Side-chain swaps in a nanobody against a DUF1064 domain-containing protein

The starting design is a nanobody (VHH) modelled with its CDR3 loop and part of its framework against a DUF1064 domain-containing protein from a marine sediment metagenome. All structures and binding effects here are computational predictions, with no experimental measurement behind them.

Target sequence: MNKYGAVRTFSALCGRQFDSKAEMRRAEELALMEKGDLIMDLEYQVKFVLCAKPRITITVDFKYYDCEKRLKVHEDVKGILTRDFRTKMAWLEQLHGIQVILSGNQDKLWKGY

Starting nanobody: QVQLVESGGGLVQPGGSLRLSCAASGFNLKDYAPSWVRQAPGEGFEWVSSIIRGGIIKDGDSAKGRFTTSRDDAKNTLYLQMSNLQPEDTGVYYCATWGEKRGILRIDSWGQGTQVTVSS

In silico complex, binder last:
């Protein structure tokens, strides 16, 4: 259980548990897109090491390849965007050129939510 | 106003056939990847088929050999011809489109669904 009290949910479609309903809803949407060949190589909870000593990491909710745009997407479903996470996103971009896209508040477009 | 309306569901006996329709308004289906998705009672969503860019049809495992997906651009309508239906095909069938919003790909619209029930 994370410190913000988010309800964990299990998705049979994705075969795993998620930290929140919002994350699960997006994960199931992405999984359907992958089955439809709109994206590929969907990964969950992708960890990057920002610093080895002291050890500092960032975990991004999703990584996938957008088949139309022909580029990798790193995406995080924001519930609470902390200063710590903002700092880590900037650090990730500096180190690896990775920009994390934030995908909160999309529930009105997804039927199951 | 963007709208997707499914129709053609009903009750059929095992081995029967149904043709589902999804009429779109407010946008052109050919500019998206229109798809059929279904949900059985008490279960998650299952992808059935899509027509992707270039008119290529991608079928899920449940559709191969039994279902035919097509699109009529003049009527702006997506179809699913289902044959040899079995009890496990029972569920609500939705049409859905994908689009891009704020730099990410997501399901842009869903219809309200049409019930398919296969039972003796």
């Amino acid at each position: 259980m994370n410190k913000y009290g988010a309800v964990r949910t299990f998705s049979a479609l994705c075969g795993r548990q998620f930290d929140s309903k919002a994350e699960m809803r997006r994960a199931e949407e992405l999984a359907l897109m992958e089955k439809g060949d709109l994206i590929m190589d969907l990964e969950y909870q992708v960890k990057f090491v920002l610093c080895a000593k002291p050890r500092i990491t960032i975990t991004v909710d999703f990584k996938y390849y957008d088949c139309e745009k022909r580029l990798k997407v790193h995406e995080d479903v924001k519930g609470i965007l902390t200063r710590d996470f903002r700092t880590k996103m900037a650090w990730l971009e500096q180190l690896h050129g990775i920009q994390v896209i934030l995908s909160g508040n999309q529930d009105k477009l997804w039927k199951g939510y | 106003q963007v709208q997707l309306v499914e129709s053609g569901g009903g009750l059929v006996q095992p081995g029967g056939s149904l043709r589902l329709s999804c009429a779109a308004s407010g946008f052109n289906l050919k500019d998206y990847a229109p798809s059929w998705v279904r949900q059985a009672p008490g279960e998650g969503f299952e992808w059935v088929s899509s027509i992707i860019r270039g008119g290529i049809i991608k079928d899920g495992d449940s559709a191969k050999g039994r279902f035919t997906t097509s699109r009529d651009d003049a009527k702006n309508t997506l179809y699913l011809q289902m044959s040899n239906l079995q009890p496990e095909d029972t569920g609500v069938y939705y049409c859905a489109t994908w689009g891009e919003k704020r730099g990410i790909l997501r399901i842009d619209s869903w219809g309200q669904g049409t019930q398919v029930t296969v039972s003796s």

Residues are numbered sequentially along each chain, without an antibody numbering scheme. In CDR3, W98 and L105 cover the target's M33 and L38, I104 lies against the target's I101 and S103, and I107 meets the target's E29 and W110. The backbones of L105 and I107 hydrogen-bond to the target's R26 and E29, respectively. Salt bridges join the binder's R53, K58 and E100 to the target's E68, D37 and K69, in that order.

A33 in CDR1 also touches the target's L38. From the framework, W47 rests on the target's K35 and G36, while F45 and the binder's own W110 meet the target's W110. Every swap is in the binder, and each variant is compared with the parent sequence, the best design up to that point.

Variant 1. I107P is computed to be unfavorable. The CDR3 isoleucine lies against the target's E29 and W110 and hydrogen-bonds to E29 through its backbone. With proline, the complex cannot be modelled reliably. Proline has no backbone NH to donate and restricts the loop's shape, either of which could explain the result.

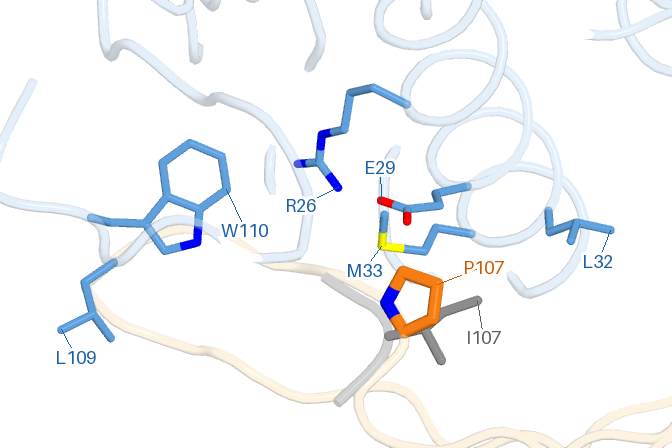
I107P near the target's R26, E29 and W110, with the old side chain in gray, the new one in orange and target residues in blue. Throughout, dashed lines are the polar contacts of just the one model drawn; the description keeps to bonds found in a majority of the models.

Variant 2. The swap I104K is also computed to be unfavorable. Isoleucine gives CDR3 a nonpolar contact with the target's I101 and S103, whereas the lysine variant finds no dependable placement. A charge is probably hard to accommodate against this partly hydrophobic strand surface.

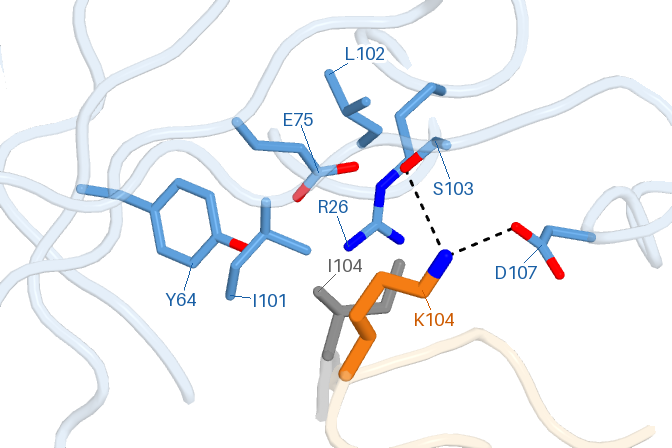
I104K with the target's E75, I101 and S103.

Variant 3. For E100L, the computed effect is unfavorable. Leucine cannot keep the salt bridge between this CDR3 glutamate and the target's K69, and the binding mode becomes uncertain. It may remove a polar interaction without supplying anything in its place.

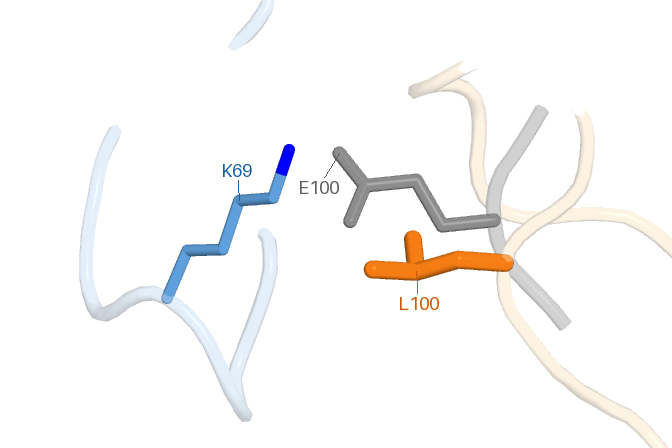
E100L beside the target's K69.

Variant 4. S50R is computed to be about neutral. The CDR2 serine only grazes the target's G36. Arginine hydrogen-bonds to that residue's backbone and reaches the target's L38, while the binder's W47 picks up the target's L32. The cost of confining a long, charged side chain may offset these gains. The parent sequence keeps serine.

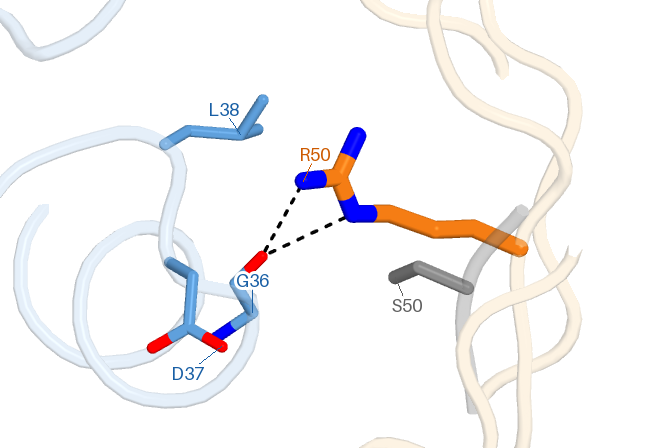
S50R alongside the target's G36, D37 and L38.

Variant 5. Together, R102L, L105I and R106L are computed to be unfavorable. All lie in CDR3, where the arginines make only marginal contact, but L105 covers the target's M33 and L38 and bonds to its R26 through the backbone. The variant has no trustworthy docked structure. Branching closer to the backbone at 105 or losing the charges could matter, but these effects cannot be separated.

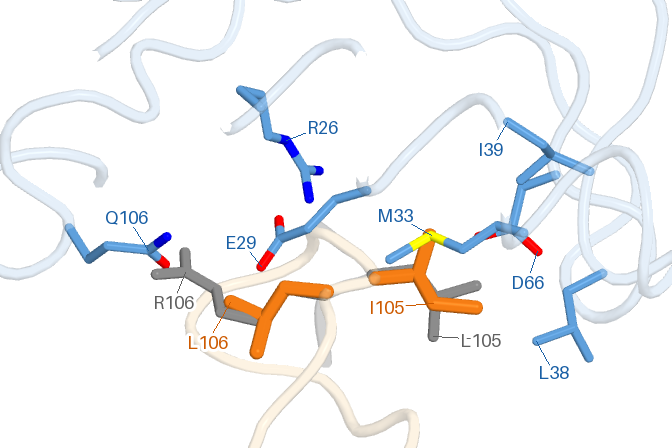
L105I and R106L with the target's R26, E29, M33 and L38.

Variant 6. R102Y on its own is computed to be unfavorable. The arginine brushes the target's I101 and Q106, and with tyrosine the model no longer settles on a clear arrangement. Such light contacts do not explain the loss.

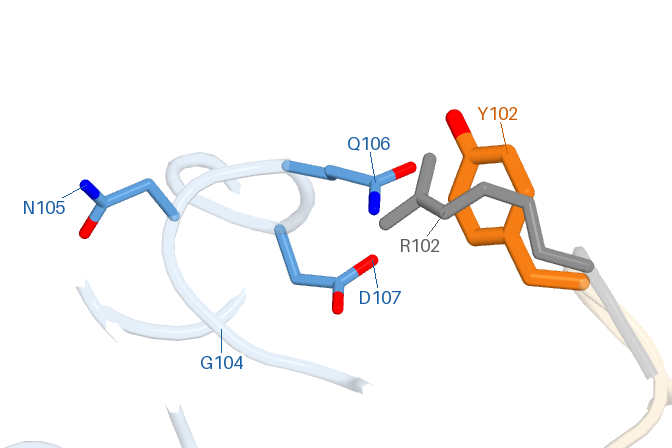
R102Y near the target's N105, Q106 and D107.

Variant 7. The computed outcome of R106I is unfavorable. Although the arginine only skims the target's R26, E29 and M33, replacing it with a branched hydrophobic residue leaves the nanobody's position in doubt.

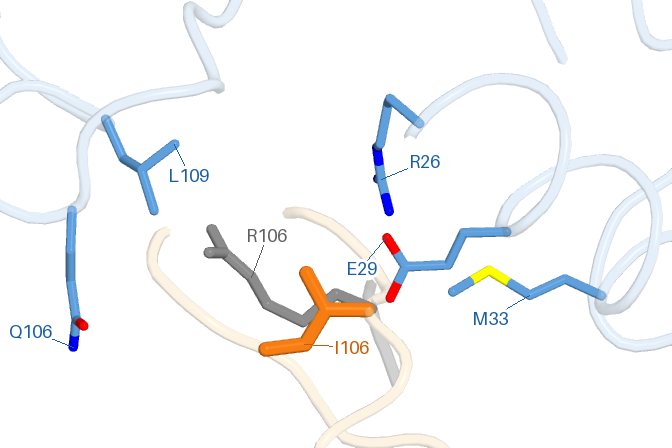
R106I with the target's R26, E29 and M33.

Variant 8. R106T is likewise computed to be unfavorable. Threonine is smaller and more polar than isoleucine, yet it too gives no reliable complex. The arginine's faint contacts offer little explanation for either result, and the starting design remains the parent sequence.

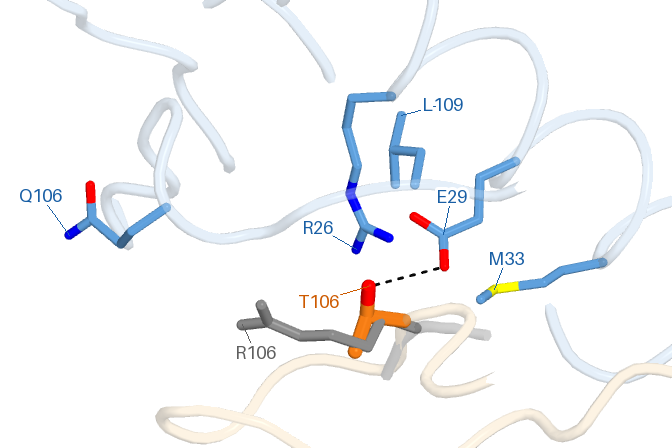
R106T with the target's R26, E29, M33 and Q106.

Variant 9. D108L is computed to be favorable. Neither aspartate nor leucine at this CDR3 position touches the target consistently, and the binder's I104 even loses contact with the target's I101. The contacts do not account for the gain, which might come from a change in the loop's preferred shape. L108 enters the parent sequence.

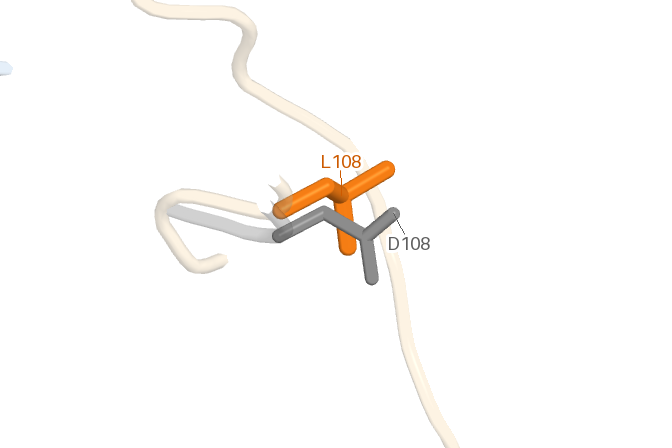
D108L, with no target residue close enough to be drawn.

Variant 10. The combination of S50T, G103S and L105F is computed to be unfavorable. Threonine stays as peripheral to the target's G36 as serine, and position 103 keeps a faint contact with the target's K69 while losing one with I101. F105 retains the backbone bond to the target's R26 and spans M33 and L38, where this parent's leucine covers only M33. The binder's W110 also gains the target's L109. Added contact thus fails to help, and no single swap can be blamed.

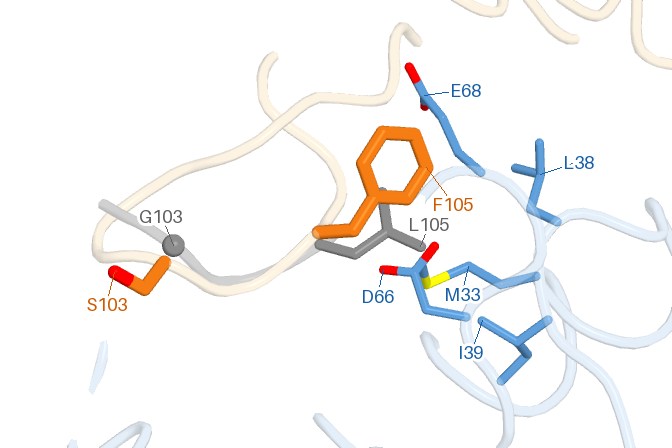
L105F and G103S near the target's M33, L38, D66 and E68.

Variant 11. As a set, I52K, W98F and I104L are computed to be favorable. In CDR2, I52 lies at the fringe of the target's G36 and L38, whereas K52 forms a salt bridge with its D37. In CDR3, F98 keeps the target's M33 and L38 but gives up L32. L104 extends from the target's S103 to E75 and I101, and the binder's L105 regains the target's L38. Charge pairing and a better nonpolar fit are both plausible contributors, though neither is isolated. All three swaps are carried forward.

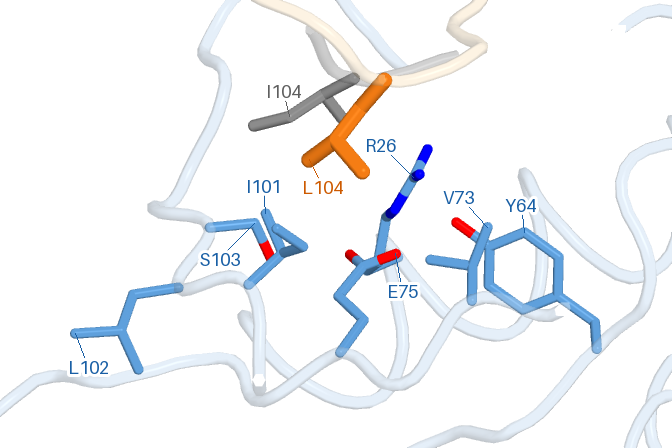
I104L with the target's E75, I101 and S103.

Variant 12. L104M is computed to be unfavorable. Methionine keeps leucine's contacts with the target's E75, I101 and S103 and adds R26, while the binder's W47 loses the target's G36. The longer, more flexible chain may fit less snugly despite its reach.

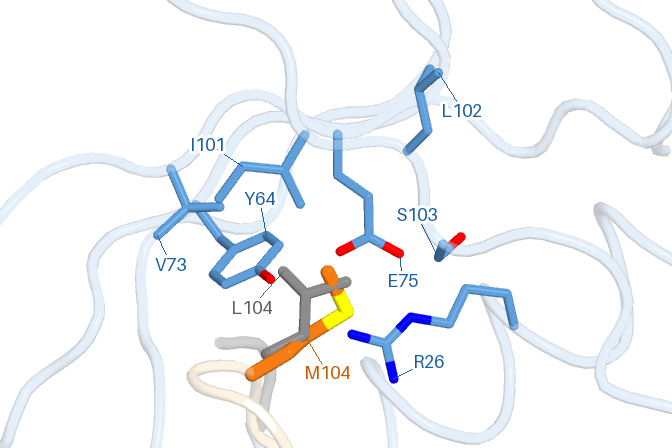
L104M among the target's R26, E75, I101 and S103.

Variant 13. With E100Y, the computed effect is favorable. Tyrosine trades the salt bridge to the target's K69 for a hydrogen bond to D66 and close contact with D66, E68 and K69. Elsewhere, the binder's F45 gains the target's L32, and K52 loses its pairing with the target's D37. A broad ring with a polar tip seems to suit this charged patch, which would also explain why leucine falls short. Y100 joins the parent sequence.

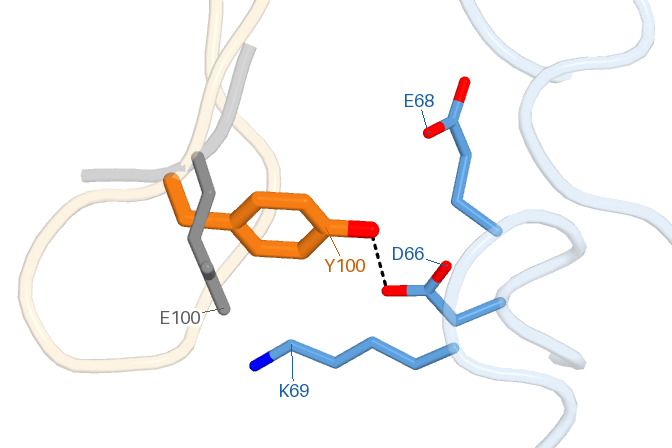
E100Y with the target's D66, E68 and K69.

Variant 14. R106V is computed to make essentially no difference. In this parent, R106 forms salt bridges with the target's E29 and D107 but sits near the like-charged R26. Valine gives up both the attraction and the repulsion, which may roughly cancel. Meanwhile, the binder's K52 pairs with the target's D37 again, K58 bonds to the target's K35 backbone, and F45 loses the target's L32. Given variants 7 and 8, tolerance here may depend on the surrounding sequence. Arginine stays.

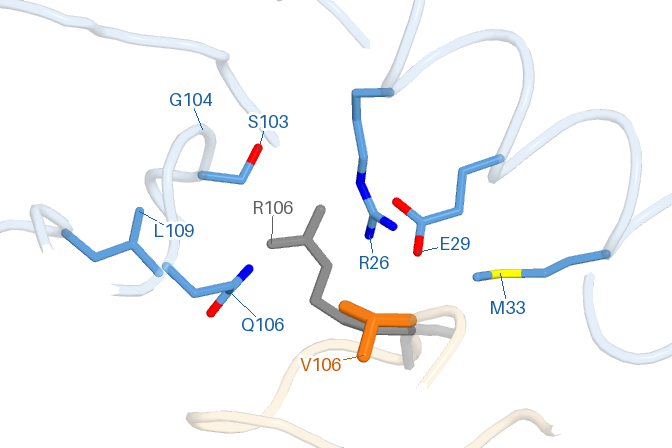
R106V near the target's R26, E29 and M33.

Variant 15. The swap L104S is computed to be unfavorable. Serine hardly reaches the target's E75 and I101, which leucine covers along with S103. The binder's G103 also loses its backbone hydrogen bond to the target's K69, although R106 gains contact with the target's R26. A small polar residue probably leaves this site underfilled.

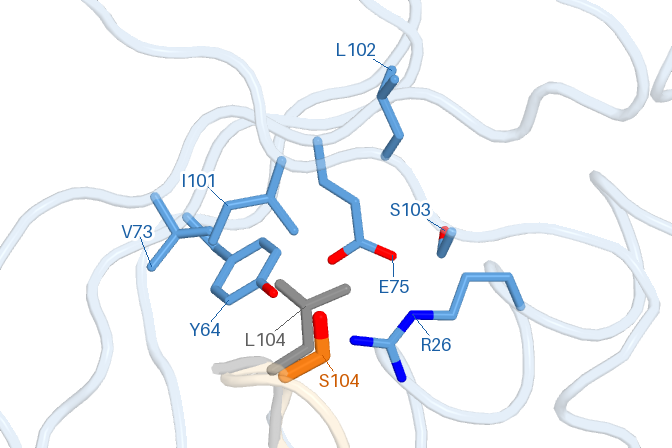
L104S with the target's R26, E75 and I101.

Variant 16. P34V is computed to be favorable. This CDR1 position has no lasting contact with the target as either residue. The binder's K58 gains a hydrogen bond to the target's K35 backbone and F45 loses the target's L32, but both changes also occur in the neutral variant 14. The benefit may instead be internal, since valine restores a backbone NH and favors an extended conformation. V34 is carried forward.

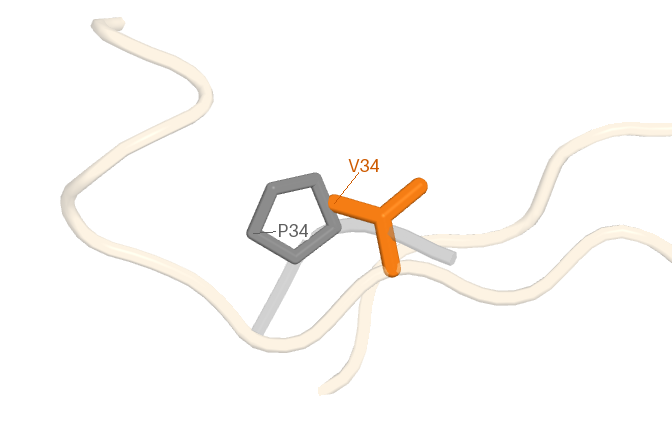
P34V, with no target residue near enough to show.

Variant 17. Combined, S50D, G103A and I107K are computed to be strongly unfavorable. D50 remains marginal to the target's G36, and A103 loses glycine's backbone bond to the target's K69. K107 forms a salt bridge with the target's D107, giving up isoleucine's backbone bond to E29 and its contacts with E29 and W110. The nanobody shifts: its K52 and L104 find new interactions, but F45 leaves the target's W110 and K111, and W47 leaves the target's G36. New salt bridges apparently cannot replace these anchors, though each swap's share is unknown.

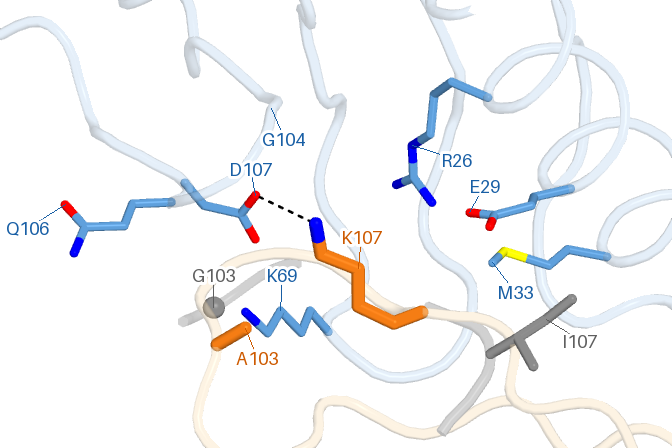
I107K and G103A with the target's R26, E29, K69 and D107.

The best design overall is variant 16, which carries P34V, I52K, W98F, E100Y, I104L and D108L. It is computed to be far more favorable than the start, and its interface is predicted with confidence.

Final nanobody: QVQLVESGGGLVQPGGSLRLSCAASGFNLKDYAVSWVRQAPGEGFEWVSSIKRGGIIKDGDSAKGRFTTSRDDAKNTLYLQMSNLQPEDTGVYYCATFGYKRGLLRILSWGQGTQVTVSS

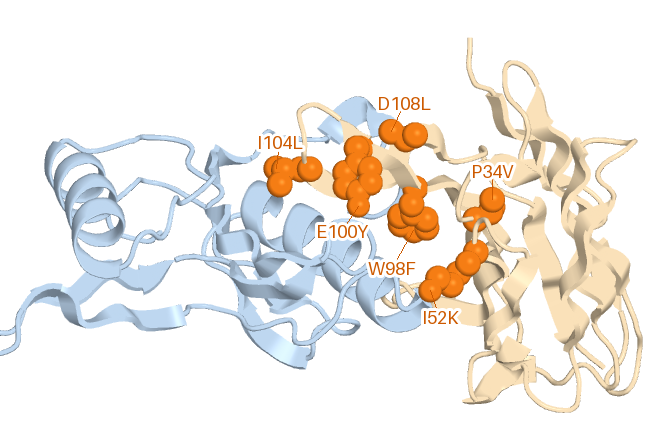
The final complex, with the target in pale blue, the binder in pale orange and side chains that differ from the start as orange spheres.

Against this target, the predictions favor an interface led by CDR3. Nonpolar F98 and L105 cover the target's M33 and L38, and I107 meets its E29 and W110. Position 104 suits a medium, branched hydrophobic residue such as leucine against the target's I101 and S103. Position 100 favors tyrosine, which can both lie along the target's K69 and hydrogen-bond to D66.

The favored design also keeps backbone hydrogen bonds from G103, L105 and I107 to the target's K69, R26 and E29, respectively. Basic R53 and K58 pair with the target's E68 and D37, while framework aromatics F45, W47 and W110 cover the target's surface around K35, G36, W110 and K111. Away from direct contact, V34 and L108 are preferred.

The predictions argue against proline at 107, leucine at 100, and lysine, serine or methionine at 104. The arginines at 102 and 106 are safer retained, since no replacement is predicted to help. Extra contacts alone are a poor guide, especially when they come at the expense of the backbone bonds and nonpolar anchors.